Substitutions in a minibinder against restriction endonuclease subunit S

The target is restriction endonuclease subunit S from the Terrabacteria group, possibly a single domain of it.

Target sequence: MVTLDRLTLLISRGIAPKYDDDSTQIVLNQKCIRDHYIDTLQARRHKPKVINEKWLQYGDLLINSTGEGTLGRAAQVWFVPENMTVDSHVTIIRPQNQLLLFYIGLWGISHEREIEALHTGSTGQTELPRDRVKAMELRLPDNDTLTRFNDVIAPMVSAIVVNQQENARLASVRDALLPKLMSGEIDVSEIDI

Starting binder: DDDDDDDDDFLFVVEKFLKEGKIILALIFIFNYFPEFNALDDDDDDNDKQFDKIEKLFRKLQK

Structure prediction before any mutation:
């Protein structure tokens, strides 16, 4: 058993943004993190700040850290982020190395209830204390086990990413076709049901 | 019965999630299956065999 802090390079809240819709700099908030998915289309833009280590990286585990009903929601960054960080309602957990990347990410995704239970006060409390997150204990599997885990998991993560892209494409096709189906411009008798 | 073979039950649930396109639920289920990933139980015999079974199942379904 080891602490999460010892397996990570960073456990920190994001920035306090000053919003600026004309900026190229992106800040994710709690609404961007749900269903173990990171929705960058809902992200806001912010005035540049000194962000340093709070720039997101591939493999960062993001945990919603405030808000009733949203605290404890986890997703891992499975894309290469550019000009992107999170606000102060989200905790960045950065795995120590590539060997631990999916282990830490899926650990977080699999332990949302346990993470949520760390909040201060009663049920519905608004804050996840960083020191309690750092002190969470997990196993450290040996390197051979982690390597075999990664070999199985990496293709499945790639398939998730591909499916998300295909779902967005299919939603776009549906949205383009739906007005035509409702107006009768396309003959639905050619569609096999 | 339902508990007469843990490997069959495990792979059945994984296959169900994969066929429904619920890959992330399959990942969560796989993660929770291995005792050395959980603080509460480290009684485990042969992870290589289970990893091999999952890999073969996923390749079959990715067609």
């Amino acid at each position: 058993m080891v602490t999460l802090d010892r397996l990570t390079l960073l456990i920190s809240r994001g920035i306090a943004p000053k919003y600026d819709d004309d900026s190229t700099q992106i800040v994710l908030n709690q609404k961007c993190i749900r269903d173990h998915y990171i929705d960058t289309l809902q992200a806001r833009r912010h005035k540049p700040k000194v962000i340093n280590e709070k720039w997101l990286q591939y493999g960062d585990l993001l945990i919603n850290s405030t808000g009733e009903g949203t605290l404890g929601r986890a997703a891992q960054v499975w894309f290469v982020p550019e000009n992107m960080t999170v606000d102060s309602h989200v905790t960045i957990i950065r795995p120590q190395n590539q060997l631990l990347l999916f282990y830490i990410g899926l650990w977080g995704i699999s332990h949302e209830r346990e993470i949520e239970a760390l909040h201060t006060g009663s049920t519905g409390q608004t804050e996840l204390p960083r020191d309690r997150v750092k002190a969470m204990e997990l196993r450290l599997p040996d390197n051979d086990t982690l390597t075999r885990f990664n070999d199985v998991i990496a293709p499945m993560v790639s398939a998730i990413v591909v499916n998300q892209q295909e779902n967005a494409r299919l939603a776009s096709v549906r949205d383009a076709l739906l007005p035509k189906l409702m107006s009768g411009e396309i003959d639905v008798s050619e569609i096999d049901i | 019965d339902d508990d007469d073979d843990d490997d069959d039950d495990f792979l059945f649930v994984v296959e169900k999630f994969l066929k429904e396109g619920k890959i992330i639920l399959a990942l969560i289920f796989i993660f929770n299956y291995f005792p050395e990933f959980n603080a509460l139980d480290d009684d485990d015999d042969d992870n290589d065999k289970q990893f091999d079974k999952i890999e073969k199942l996923f390749r079959k379904l990715q067609k």

All structures and binding outcomes here come from computational prediction, not measurement.

Round 1. L27V with N32A, both in the binder's second helix, is predicted to be tolerated. Valine reaches the same target residues as leucine (L106, I153 and M156), and position 32 gives up only a glancing contact with target S110. Nearby, binder F34 gains contact as F37 loses some. The starting design remains the template.

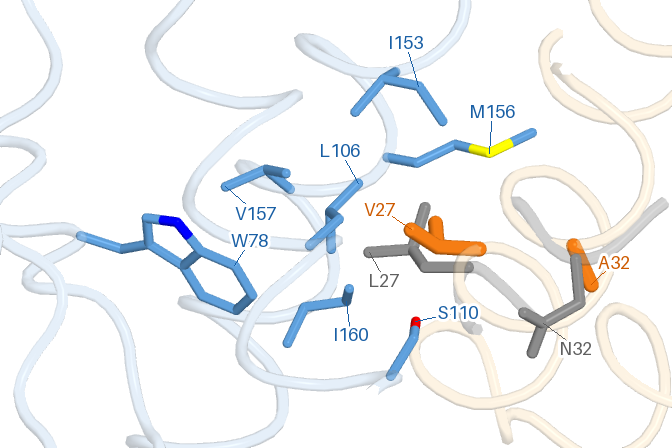
L27V and N32A near target L106, S110, I153 and M156, with old side chains gray, new ones orange and target residues blue. Here and below, any dashes link polar atoms that lie close in one sampled model; some don't hold up in repeat predictions, and the text doesn't count them.

Round 2. I23M, L27H, I30M and Q62F together bring a large predicted loss. Binder I23, L27 and I30 all rest against target M156 in the template, whereas the variant cannot be placed reliably. Disturbing this hydrophobic cluster, particularly with a polar histidine, is a plausible cause, though no one substitution can be blamed.

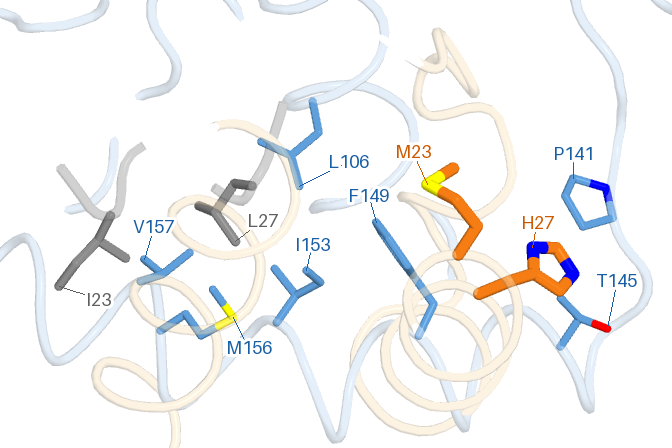
L27H and I23M laid onto the earlier pose, with target L106, F149, I153 and M156.

Round 3. E55R, in the third helix, leaves predicted affinity about level. Both side chains only graze target V152, which may be why reversing the charge matters so little. The template stays.

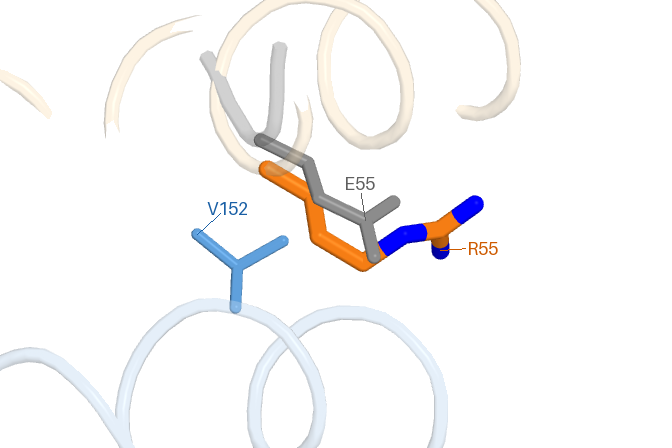
E55R beside target V152.

Round 4. E36A with N38A is predicted to strengthen binding, and the pair becomes the template. Position 36 trades a backbone hydrogen bond to target R139 for light contact with P141 and T145, while position 38 still skims R139. These contacts do not explain the gain, though alanine may steady the second helix.

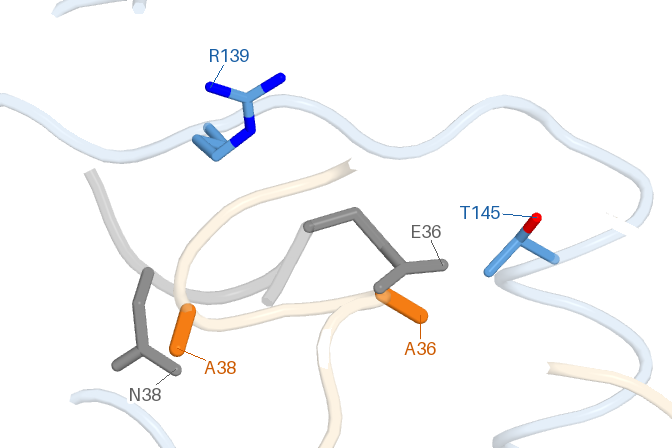
E36A and N38A near target R139 and T145.

Round 5. With I23H and I24F, predicted affinity falls. Histidine keeps target I160 but loses M156 and A159, while phenylalanine adds I109 to the existing contacts with H36, W78 and I160. Poorer hydrophobic coverage at 23 may be responsible, although the bulkier ring at 24 could also contribute.

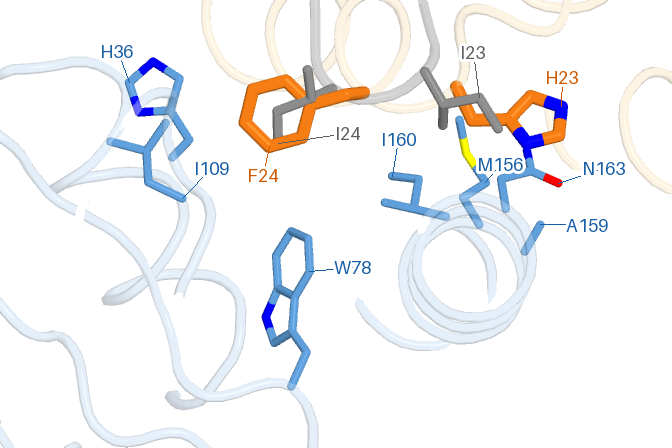
I24F and I23H among target H36, W78, I109, M156, A159 and I160.

Round 6. D48N is predicted to be tolerated and is not adopted. Aspartate and asparagine both just brush target R148, so this negative charge seems to add little.

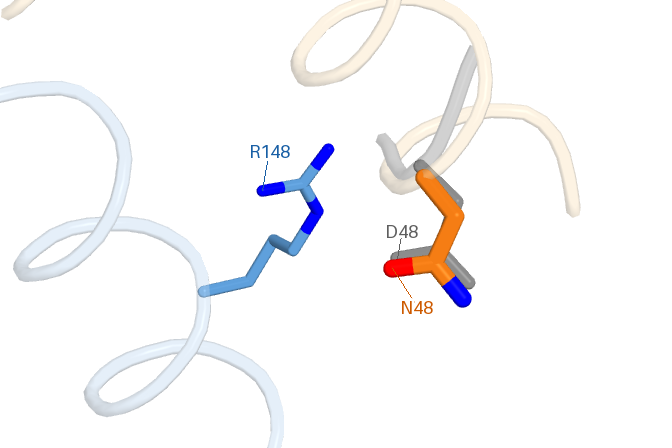
D48N beside target R148.

Round 7. I24L, L27A, N47L and D48N give a predicted gain and form the new template. L24 keeps target H36 and I160 but leaves W78. A27 retains L106 while letting go of I153, M156 and I160. L47 makes a light new contact with T145, and N48 hydrogen-bonds to R148. Binder L18 now reaches target M156, and binder F34 meets Y103 and P141, although F37 loses F149. The smaller residue at 27 may let the helices settle differently, but its share cannot be separated out.

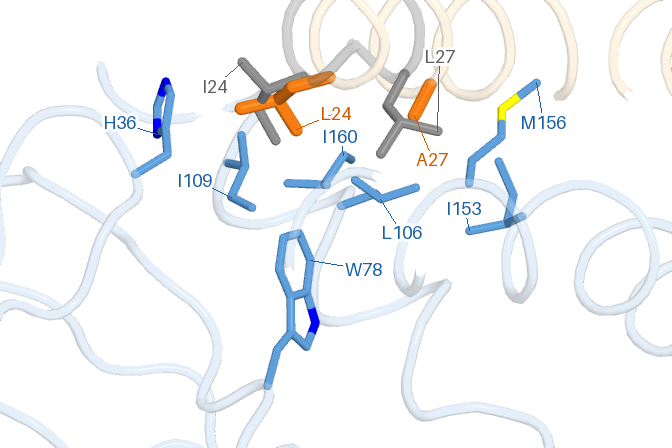
I24L and L27A with target H36, W78, L106, I153, M156 and I160.

Round 8. E55R on this template again makes little difference to predicted binding. Arginine removes a like-charge pairing with target D151 and keeps V152, but binder D52 loses its salt bridge to target R148. The effects may cancel, and E55 stays.

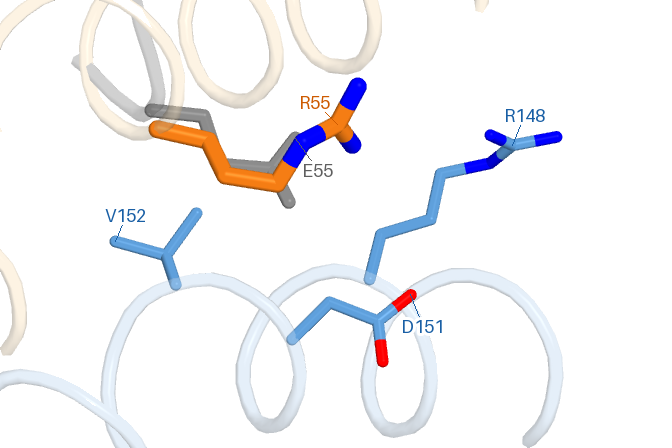
E55R near target R148, D151 and V152.

Round 9. The reversions A27L, A38N, L47N and N48D are expected to make a weaker binder. Leucine regains target I153, M156 and I160, and N38 forms a backbone hydrogen bond to R139. However, position 47 leaves T145 and position 48 loses its hydrogen bond to R148. Binder L18, F31 and F34 also lose target M156, F149 and Y103, respectively. Extra contact at 27 may come at its neighbors' expense.

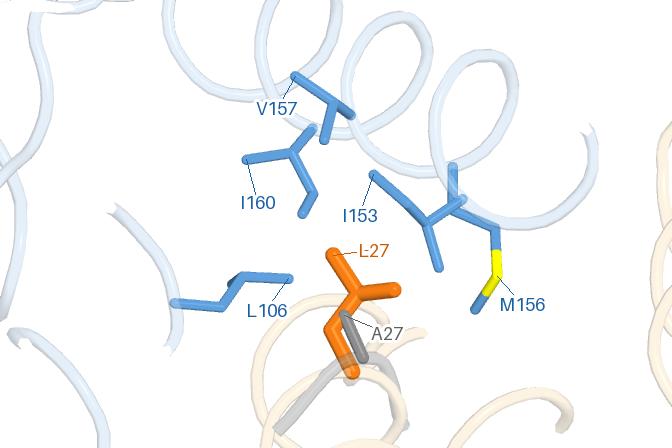
A27L facing target L106, I153, M156 and I160.

Round 10. I54Y is predicted to be highly damaging. Tyrosine lies against target V152 just as isoleucine does, but binder L18 loses target M156 while binder F58 picks up A159. The large ring probably crowds this spot and shifts the surrounding packing.

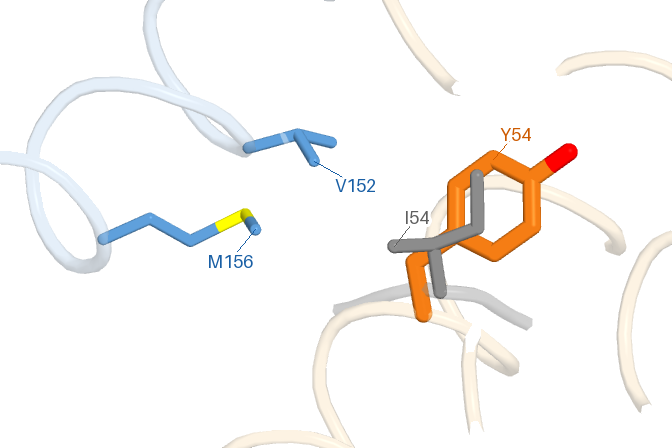
I54Y with target V152 and M156.

Round 11. I28V with K49E has no clear effect on predicted affinity, so neither is kept. The shorter valine loosens the contact with target I109 and lightly meets S110. Position 49 has no consistent target partner with either charge.

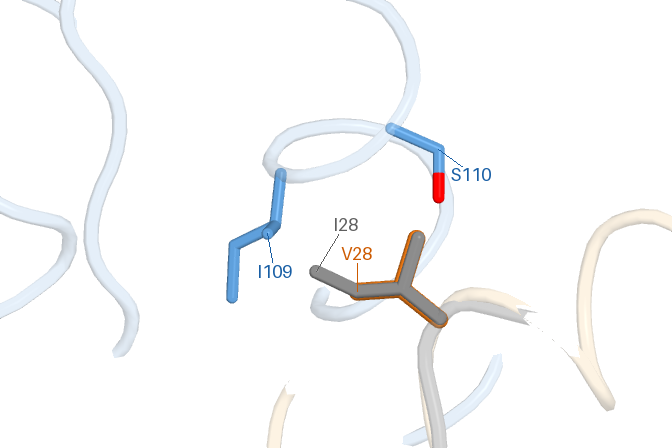
I28V near target I109 and S110.

Round 12. I28V with P35V is predicted to be advantageous and becomes the template. V28 again makes only light contacts, but V35 settles against target Y103, where proline merely grazed R139. Binder I30 gains target V152, F34 gains L146, and A38 gains R139. Given round 11, P35V is the likelier contributor, perhaps through added hydrophobic contact and removal of a proline from the helix, but it is never tested alone.

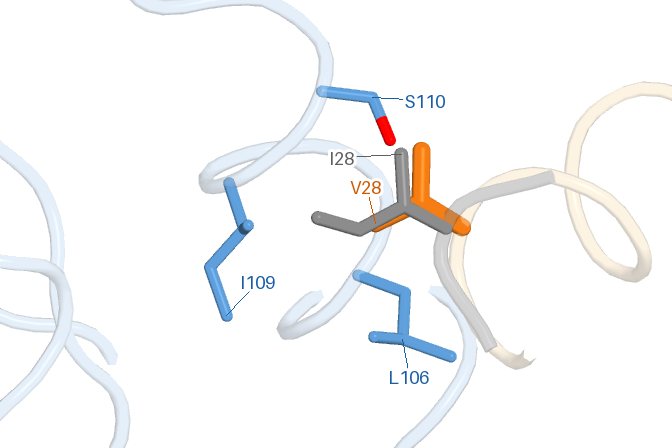
I28V beside target L106, I109 and S110.

Round 13. Predicted affinity rises with D44P, which joins the template. The aspartate sits close to target D142, and proline removes that like-charge pairing while skimming T145. Binder F37 also gains target T145, though A38 loses R139. Relief of repulsion is a reasonable explanation, and proline is often comfortable near the start of a helix, as here.

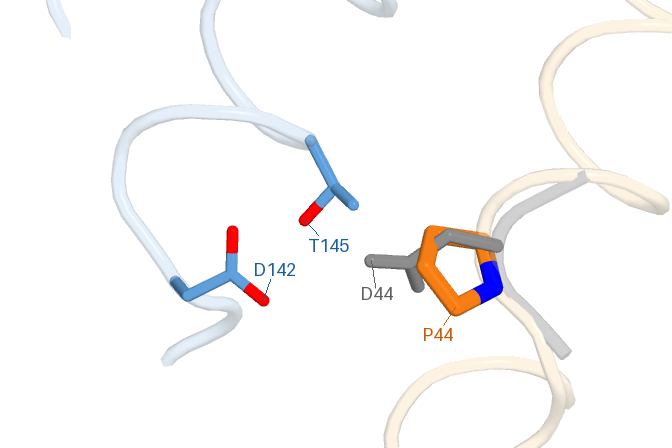
D44P near target D142 and T145.

Round 14. I23L, F31M, F34H and N48H are predicted to weaken binding sharply. L23 trades target M156 for A159, M31 loses S110 and H111, and H34 loses Y103. H48 contacts D144 and R148, but binder L18 and F37 lose their target partners. Replacing two broadly engaged phenylalanines with a flexible chain and a polar ring seems the likeliest cost, though neither change is isolated.

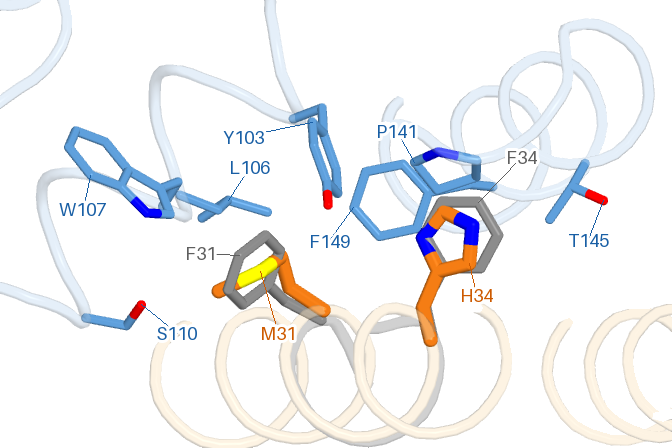
F31M and F34H among target Y103, L106, W107, P141, T145 and F149.

Round 15. F31L, I54N, E55L and F58Y are expected to give a much weaker binder, with no dependable bound arrangement. In the template, F31 spans target Y103, L106, W107, S110, H111 and F149. I54 covers V152, E55 forms a salt bridge with R148, and F58 covers P155 and M156. Shrinking the first and adding polar groups at 54 and 58 probably undermines both helices' contacts at once.

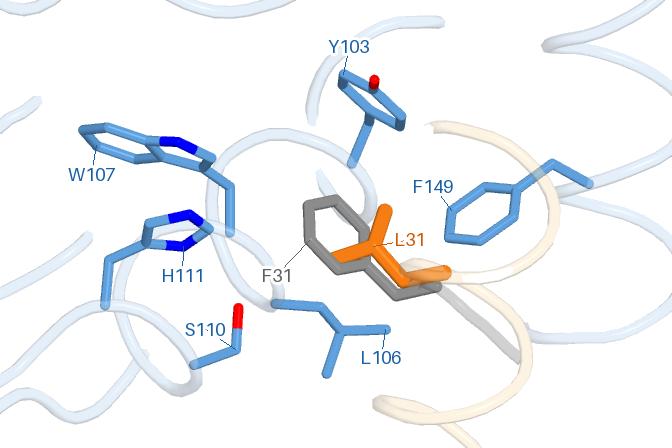
F31L with target Y103, L106, W107, S110, H111 and F149.

Round 16. D52E with F58I produces a large predicted loss. The longer glutamate fails to keep the salt bridge to target R148, and isoleucine holds M156 but no longer reaches P155. Binder L18, F37 and L47 lose contacts too. Both positions may depend on side-chain shape, since preserving charge and hydrophobicity is not enough here.

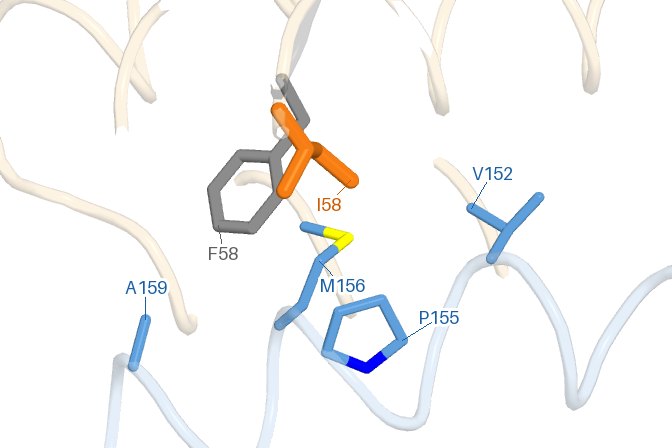
F58I near target V152, P155, M156 and A159.

Round 17. Predicted affinity falls steeply with A27E. Glutamate leaves target L106 for I160 and a hydrogen bond to Q164, while binder L18 loses target M156 and binder I30 loses V152 and I153. A charge in this hydrophobic patch apparently displaces the binder, at a cost the new bond does not repay.

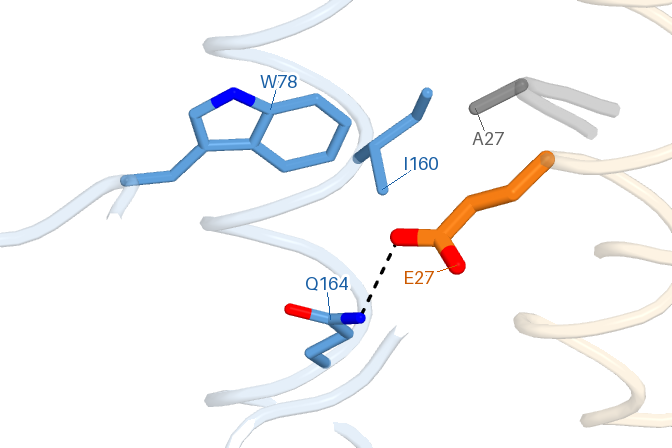
A27E with the old binder laid onto the new pose, near target W78, I160 and Q164.

The best design is the template from round 13, carrying I24L, L27A, I28V, P35V, E36A, N38A, D44P, N47L and D48N. It has a confidently modelled interface and is expected to be a much stronger binder than the start.

Final binder: DDDDDDDDDFLFVVEKFLKEGKILLAAVFIFNYFVAFAALDDDPDDLNKQFDKIEKLFRKLQK

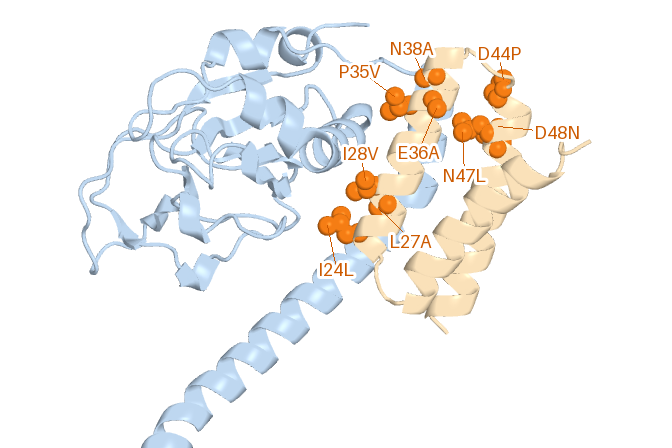
The final complex, with the target pale blue, the binder pale orange and the side chains changed from the start as orange spheres.

For this target, the predictions favor a mostly hydrophobic face built from the binder's second and third helices. Phenylalanines at binder 31 and 34 cover the patch around target Y103 and F149, with V35 alongside. Binder L18, I23, I30 and F58 surround target M156, L24 meets H36 and I160, and F51 and I54 cover V152. Position 27 appears to want a nonpolar residue, with alanine in the best combination.

At the edge, the predictions favor proline over aspartate at binder 44, near target D142. Target R148 pairs with binder D52 and E55, although arginine at 55 is tolerated. The clearest things to avoid are glutamate at 27 and tyrosine at 54, each predicted to be very damaging alone. Replacing F31, F34 or F58, or putting histidine at 23, also looks unfavorable, though that evidence comes only from combined substitutions.